# Shaping a nanobody against TusC

An arginine on a helix marks this site on TusC, a sulfurtransferase complex subunit from an unclassified Gilvimarinus. A strand and a charged helix complete much of the surface.

Target sequence: MSRILCVSRHAPYQTSHANDALDAVLAAGAFDQDIGLLLIDEGVWQLVTQQDAPYVGKKDLSKKLCALALYGIENIFVHEPSLQGRLLTRDSLCLDNVQLLTNKETRQLFDQYEQILSF

Starting nanobody: QVQLQESGGGLVQPGGSLRLSCAASGFTLKKRVAGWFRQAPGKEREFVAASRSNIGDTNYADSVKGRFTISTDNAKNTVYLQMNSLNSGDTAVYYCAADKYGNPISDEPSGYDYWGQGTQVTVSS

Modelled complex:
């Protein structure tokens, strides 16, 4: 049984990459695949609560993020240095059930998964 | 009610081994950092080891590397510390600790939210 890590690096409103990563995770969850989602670099903005956002695309992404919980997808990881570099903390995130990873732990995460899909 | 309960402490000769256990109730260790600190008489509580089992991350104090091994049994919701090649410098009260939120491993006591009551380990010739 293959363990797949989806790496999502892009802000929610710049490209379709953020939505593509979430669609892949939801599809893999539906087929009983062992799937994880890592939000890193600009991808951390996908989890930030939106206030005066000029783009509607983040609202659609929020619906898909909520769907991860309904499908029982529990392996959601966030690269902590990516948050810190953007002056964000756990309190900035709209999901409570995420694991914050150091650089060391992020490298170890890549060693645990057999397939890495980058978006 | 969240609880951490240590067991396995005792008296041991230099060079001997002990295995400490810490059973968690009221929450699951699977997604949490859990670990061990120790406090010798007259000293501050110091980091021994911690792990986050679902990622495979571990960290050890330099003074115990190669002698101690931390592990987790998720089915029993229990974290263990296997202590080998014990010496008098290992004499201390050992405390189990766990993080509530899924934050990264810390070597500072302030990085942990839940604490056990401690179990005494004494190494004497």
């Amino acid at each position: 049984m293959s363990r797949i890590l989806c790496v999502s690096r892009h802000a929610p409103y710049q490209t379709s990459h953020a939505n593509d990563a979430l669609d892949a995770v939801l599809a893999a969850g539906a087929f009983d695949q062992d799937i994880g989602l890592l939000l890193i670099d600009e991808g951390v903005w996908q989890l930030v609560t939106q206030q005066d956002a000029p783009y509607v695309g983040k609202k659609d992404l929020s619906k898909k993020l909520c769907a991860l919980a309904l499908y029982g997808i529990e392996n959601i990881f966030v690269h902590e240095p990516s948050l810190q570099g953007r002056l964000l903390t756990r309190d900035s995130l709209c999901l409570d059930n995420v694991q914050l990873l150091t650089n060391k732990e992020t490298r170890q995460l890549f060693d645990q998964y057999e397939q890495i899909l980058s978006f | 009610q969240v609880q951490l309960q240590e067991s396995g402490g005792g008296l041991v000769q230099p060079g001997g081994s002990l295995r400490l256990s810490c059973a968690a109730s009221g929450f699951t260790l699977k997604k949490r950092v859990a670990g061990w600190f120790r406090q010798a008489p007259g000293k501050e509580r110091e980091f021994v080891a911690a792990s986050r089992s679902n990622i495979g991350d571990t960290n050890y104090a330099d003074s115990v590397k190669g002698r101690f091994t931390i592990s987790t049994d998720n089915a029993k919701n229990t974290v263990y510390l296997q202590m080998n090649s014990l010496n008098s410098g290992d004499t201390a009260v050992y405390y189990c600790a766990a993080d509530k939120y899924g934050n990264p491993i810390s070597d500072e006591p302030s990085g942990y939210d839940y604490w056990g009551q401690g179990t005494q380990v004494t190494v004497s010739s």

All structures and binding outcomes here come from computer prediction, not measurement. Numbering is sequential along each chain, not by an antibody scheme. Residues labelled TusC are the target's; all others are the nanobody's. Each variant is built on and compared with the current lead, initially the starting nanobody.

## Variant 1

Q: What does Gly56Leu/Pro104Lys do?

A: It is predicted to be damaging, with no reliable binding arrangement. In CDR2, Gly56 grazes TusC Gln108 and Gln112; in CDR3, Pro104 rests against TusC Glu80, Leu100 and Thr102. Either larger replacement might crowd the interface.

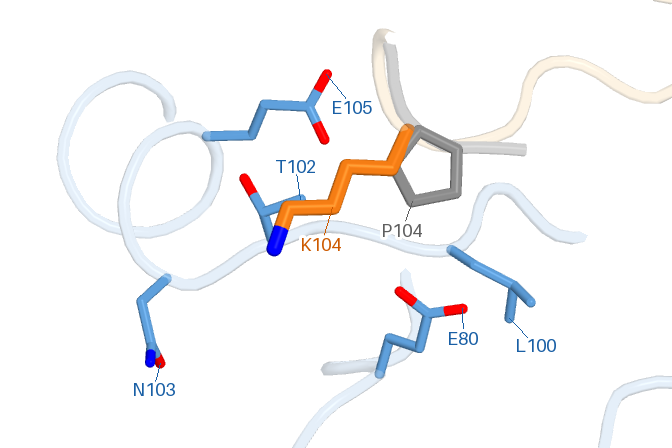
Pro104Lys overlaid on the earlier pose near TusC Glu80 and Leu100, with old side chains gray, new ones orange and target residues blue. Only one of the repeated predictions is pictured each time, with dashes for its possible hydrogen bonds; the discussion ignores those that don't recur across predictions.

## Variant 2

Q: How does Lys31Asp/Arg52His/Asn54Tyr fare?

A: The trio is predicted to be damaging, and its placement is uncertain. In the lead, CDR1's Lys31 and CDR2's Arg52 form salt bridges with TusC Glu74 and Glu105, while Asn54 hydrogen-bonds to TusC Gln99. Removing positive charge opposite glutamates is a plausible cause.

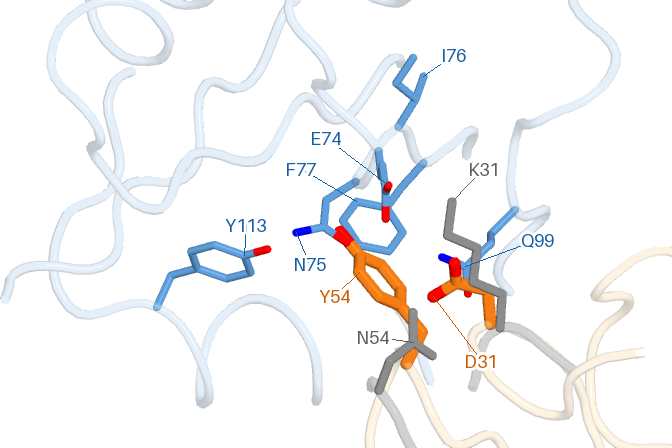
Asn54Tyr and Lys31Asp overlaid on the earlier pose near TusC Glu74, Asn75 and Gln99.

## Variant 3

Q: What about Asp57Glu alone?

A: This edit is predicted to be advantageous and gives the new lead. Asp57 pairs with TusC Lys104 but sits close to the like-charged TusC Glu105. The longer glutamate keeps the salt bridge and reaches TusC Gln108, perhaps easing the repulsion.

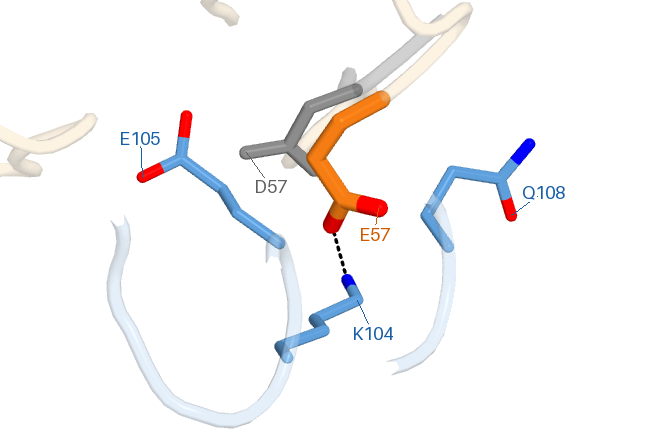
Asp57Glu beside TusC Lys104, Glu105 and Gln108.

## Variant 4

Q: What follows from Ile55Lys/Thr58Ile/Asn59Lys/Pro104Thr?

A: The combination is predicted to be severely damaging, leaving no trustworthy pose. In the lead, Ile55 touches TusC Phe77 and Leu109, while Asn59 and the Thr58 backbone hydrogen-bond to TusC Lys104. The new lysines may suit neither those greasy residues nor that positive charge.

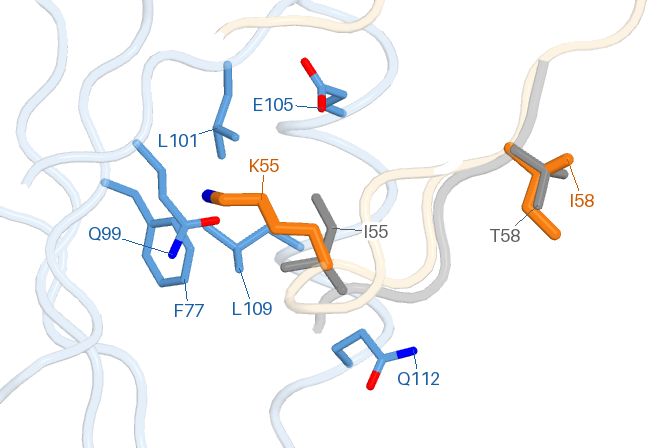
Ile55Lys and Thr58Ile overlaid on the earlier pose near TusC Phe77, Glu105 and Leu109.

## Variant 5

Q: How does Gly56Asp/Glu57Ile/Pro104Ser/Ile105Met compare?

A: Predicted to be strongly advantageous, it becomes the lead. Ser104 hydrogen-bonds to TusC Glu80 and pairs backbones with TusC Leu100, using donors that proline lacks. Ile57 gives up the salt bridge and lies along TusC Glu105, Gln108 and Leu109. The Asp56 backbone bonds to TusC Gln112, and Met105 keeps its predecessor's contacts. No single edit can be credited.

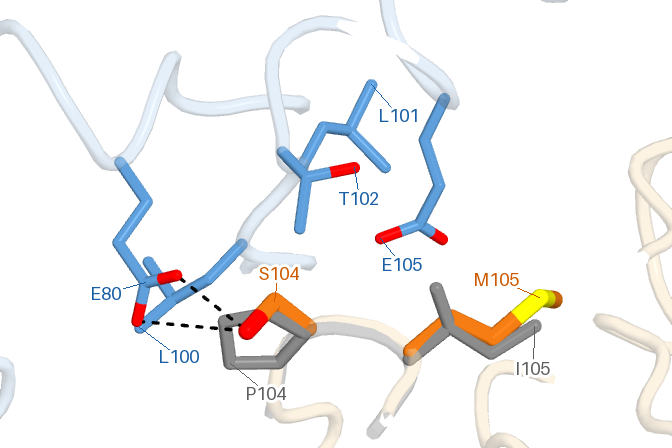
Pro104Ser and Ile105Met near TusC Glu80, Leu100 and Glu105.

## Variant 6

Q: What is the effect of Arg52Lys/Asn54Tyr/Tyr101Val/Asn103Asp?

A: These edits are predicted to be heavily damaging, and the model cannot place the nanobody with assurance. The lead's Arg52 bonds to both TusC Glu105 and the TusC Leu100 backbone, which lysine may struggle to do. Asn54's bond to TusC Asn75 and the contacts of Tyr101 and Asn103 with TusC Arg90 are also at stake.

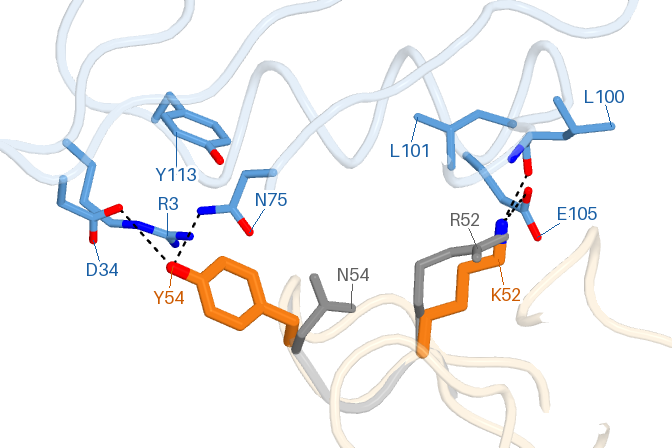
Arg52Lys and Asn54Tyr near TusC Asn75, Leu100 and Glu105.

## Variant 7

Q: Where does Lys31Arg/Ile55Val take the design?

A: The pair is predicted to be advantageous and is carried forward. Lys31 touches TusC Glu74 and Gln99 but by now lacks its salt bridge; Arg31 restores it. The smaller Val55 only brushes TusC Gln112 and Tyr113, which Ile55 leans against. The bridge may explain the gain, though neither edit is isolated.

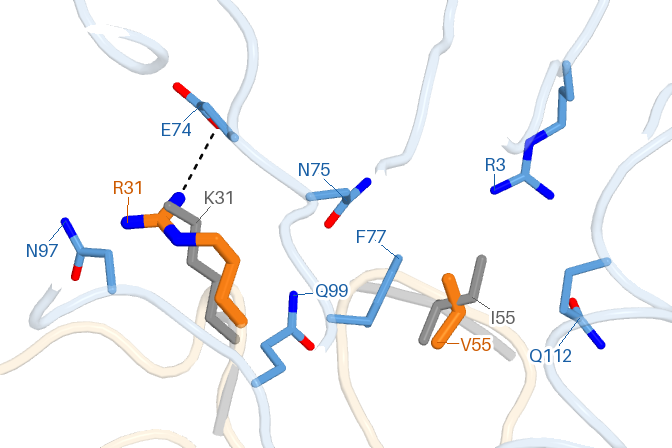
Ile55Val and Lys31Arg near TusC Glu74, Gln99 and Gln112.

## Variant 8

Q: What happens with Lys30Ser/Arg52Ser?

A: The exchange is predicted to be very damaging. Ser30 loses the salt bridge to TusC Glu74. Ser52 keeps a hydrogen bond to TusC Gln99 but loses TusC Leu100, Leu101 and Glu105. Short, neutral side chains apparently cannot replace these long, positive ones.

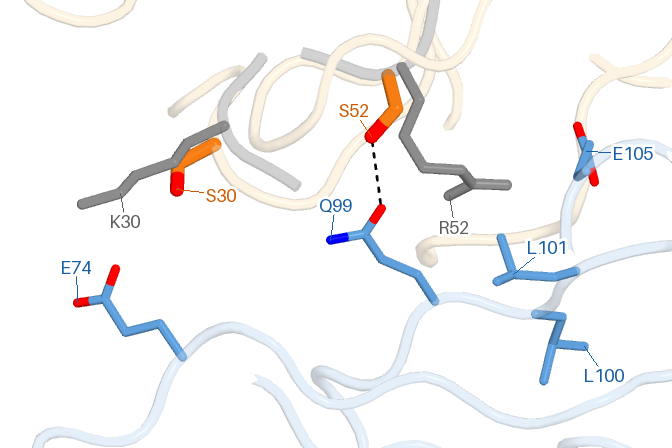
Arg52Ser and Lys30Ser near TusC Glu74, Gln99 and Glu105.

## Variant 9

Q: How does Arg31Pro/Gly102Asp/Ser104His perform?

A: It is predicted to be severely damaging. Pro31 forfeits the salt bridge to TusC Glu74. His104 still bonds to TusC Glu80, but positions 102 and 104 both lose their backbone pairing with TusC Leu100. Asn103 takes up that pairing, suggesting a shifted loop.

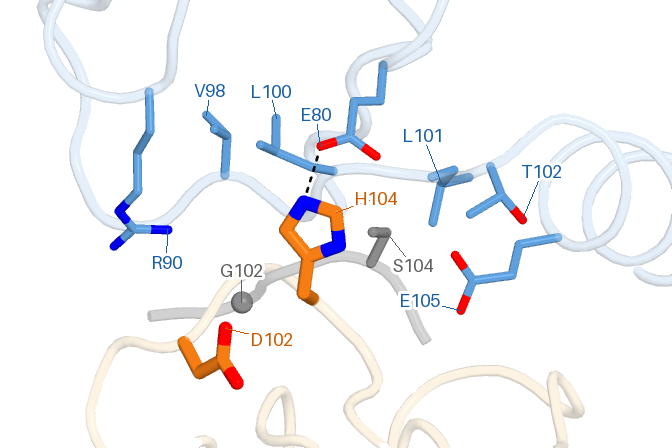
Ser104His and Gly102Asp near TusC Glu80, Arg90 and Leu100.

## Variant 10

Q: What comes of Asp56Ile/Asn59Gln/Asn103Glu/Met105Tyr?

A: Together they are predicted to be strongly damaging, without a dependable pose. In the lead, Asn59 and Asn103 hydrogen-bond to TusC Lys104 and Arg90, and the backbones at 56 and 105 bond to TusC Gln112 and Glu105. Larger side chains may upset this spacing.

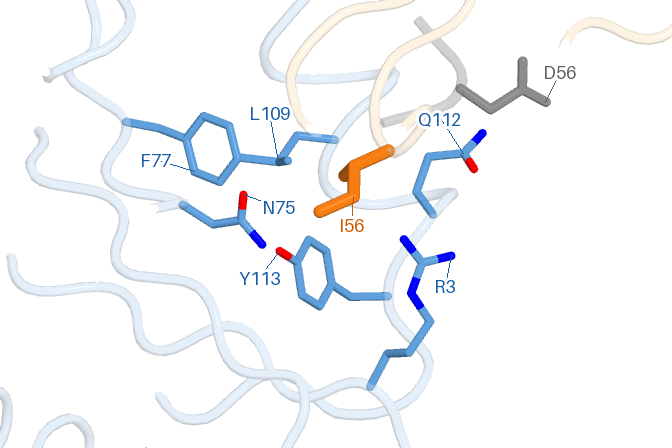
Asp56Ile near TusC Phe77, Leu109 and Gln112.

## Variant 11

Q: And Asp56Thr/Asn59Ile/Asn103Tyr?

A: This set is predicted to be highly damaging; its binding geometry stays unresolved. Isoleucine cannot reproduce Asn59's side-chain hydrogen bonding, and tyrosine may be too large for Asn103's place beside TusC Arg90. The share due to Thr56 is unknown.

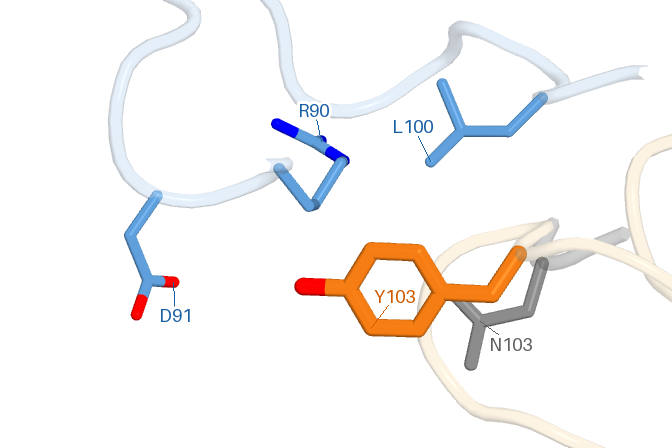
Asn103Tyr near TusC Arg90, Asp91 and Leu100.

## Variant 12

Q: What does Asn54Gln/Tyr101Ser/Gly102Tyr bring?

A: The change is predicted to be advantageous and takes the lead. Tyr102 keeps glycine's backbone bonds to TusC Arg90 and Leu100 while adding contact with TusC Asn97 and Gln99, a possible source of the gain. Ser101 retains only its backbone bond to TusC Arg90, and Gln54 loses the bond to TusC Asn75.

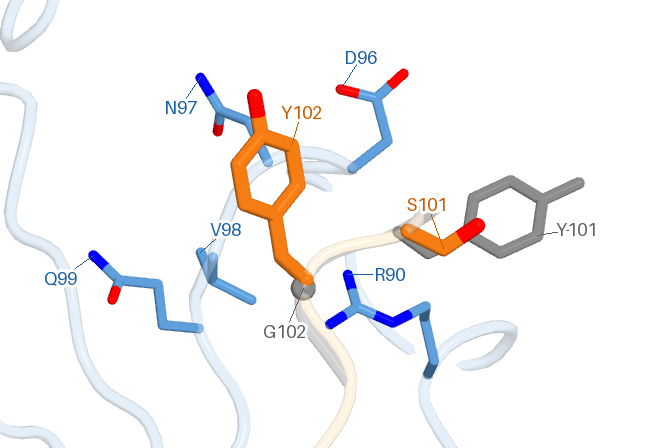
Gly102Tyr and Tyr101Ser near TusC Arg90, Asn97 and Gln99.

## Variant 13

Q: How does Val33Leu/Ile57Gln/Ser101Asn/Ser104Gly turn out?

A: It is predicted to be badly damaging, and no credible complex emerges. Glycine lacks the hydroxyl that Ser104 offers TusC Glu80, and glutamine makes position 57 polar beside TusC Leu109. Either could matter, as could the added bulk at 33 and 101.

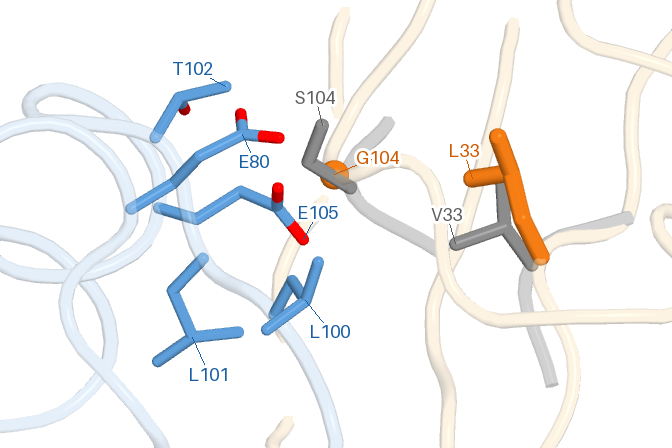
Ser104Gly and Val33Leu overlaid on the earlier pose near TusC Glu80, Leu100 and Glu105.

## Variant 14

Q: What results from Arg52Val/Gln54Met/Tyr102Ser?

A: The variant is predicted to be severely damaging, with its pose in doubt. Valine cannot form Arg52's salt bridge to TusC Glu105, and serine lacks the ring that meets TusC Asn97 and Gln99. Gln54 has little contact to lose.

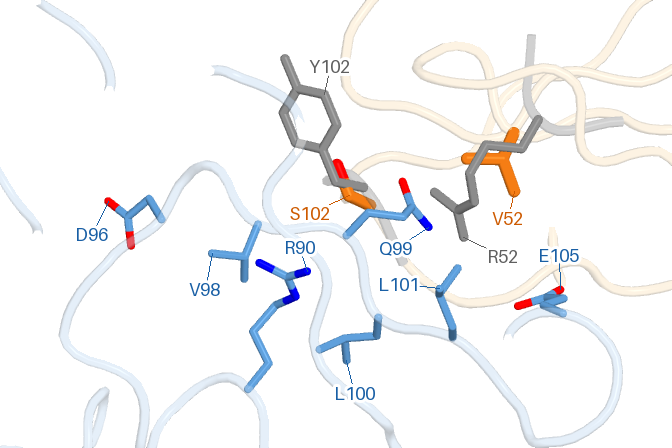
Tyr102Ser and Arg52Val near TusC Gln99, Leu100 and Glu105.

## Variant 15

Q: What does Gln54Asn do by itself?

A: It is predicted to be tolerated, with essentially no change, so the lead keeps Gln54. Asparagine regains the hydrogen bond to TusC Asn75, which apparently adds little. This points to the CDR3 edits as the source of variant 12's gain.

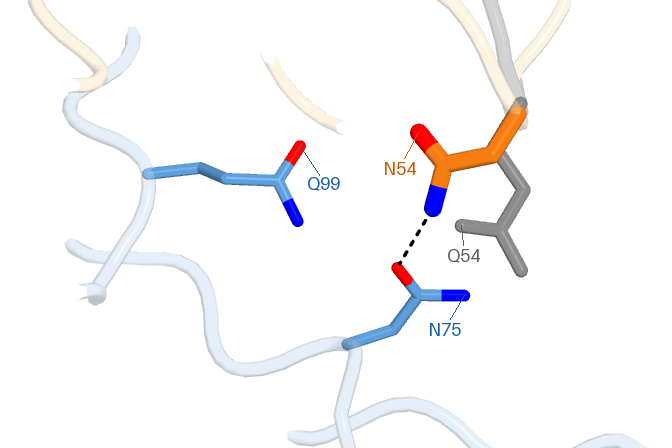
Gln54Asn beside TusC Asn75 and Gln99.

## Variant 16

Q: How does Thr58Asn/Tyr102Gln compare?

A: The pair is predicted to be damaging. Asn58 preserves the backbone bond to TusC Gln108. Gln102 keeps its backbone bonds and trades the ring's contact with TusC Asn97 for a hydrogen bond. Broad aromatic contact may be worth more, although position 58 could contribute.

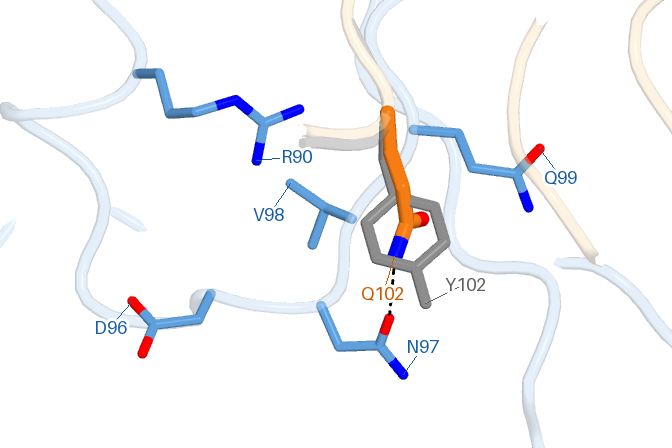
Tyr102Gln near TusC Arg90, Asn97 and Gln99.

## Variant 17

Q: What is the outcome of Asp56Gly/Tyr102Pro/Met105Ile?

A: It is predicted to be strongly damaging. All three positions keep their target partners, so the contacts do not readily explain the size of the loss. Nearby, Ser101 loses its bond to TusC Arg90 and Ser104 loosens against TusC Leu100, perhaps because proline constrains the loop.

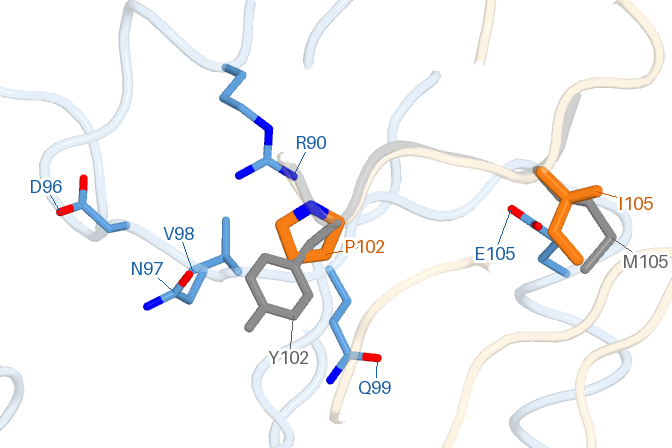
Tyr102Pro and Met105Ile near TusC Arg90, Gln99 and Glu105.

## Variant 18

Q: What does Arg31Leu do?

A: This single edit is predicted to be severely damaging. Arg31 touches TusC Gln99 and forms a salt bridge with TusC Glu74; leucine holds no lasting contact. Ser101 and Ser104 also lose backbone bonds, suggesting that this CDR1 residue helps seat CDR3.

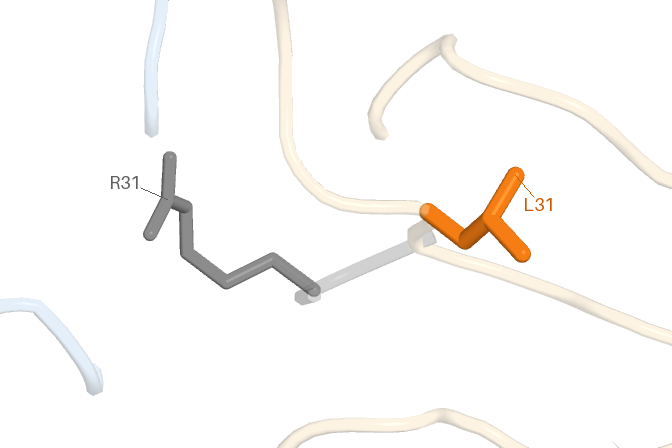
Arg31Leu, with the old binder overlaid on the new pose and no target residue close enough to draw.

## What TusC asks of a binder

The best design is variant 12, which builds on variants 3, 5 and 7. It is predicted to be far better than the start, with a confidently modelled interface.

Final sequence: QVQLQESGGGLVQPGGSLRLSCAASGFTLKRRVAGWFRQAPGKEREFVAASRSQVDITNYADSVKGRFTISTDNAKNTVYLQMNSLNSGDTAVYYCAADKSYNSMSDEPSGYDYWGQGTQVTVSS

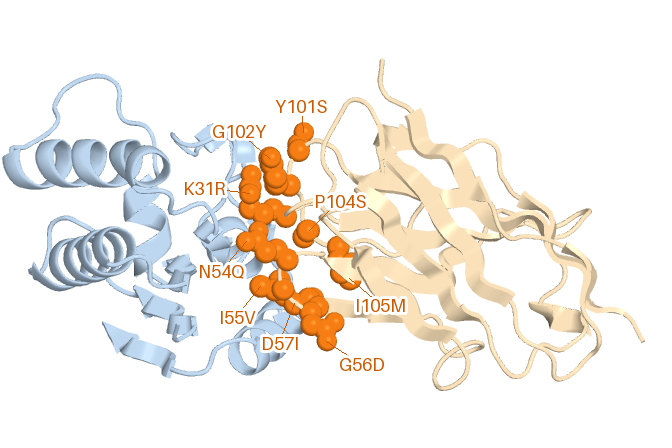
The final complex, with TusC pale blue, the nanobody pale orange and side chains that differ from the start as orange spheres.

The predictions favor long, positive side chains opposite the target's glutamates: Lys30 and Arg31 at TusC Glu74, and Arg52 at TusC Glu105. Only position 31 is tested alone.

In CDR3, they favor backbone pairing with TusC Leu100, supported by an aromatic residue at 102 and a small hydrogen-bond donor at 104 facing TusC Glu80. Asn103 and the backbones at 101 and 102 hold TusC Arg90. In CDR2, they favor nonpolar Val55 and Ile57 against TusC Leu109, with Asn59 bonding to TusC Lys104. Position 54 accepts asparagine or glutamine.

Mostly on evidence from combined edits, the predictions discourage removing those positive charges, replacing the asparagines at 59 and 103, placing proline at 102, or adding bulk at 104.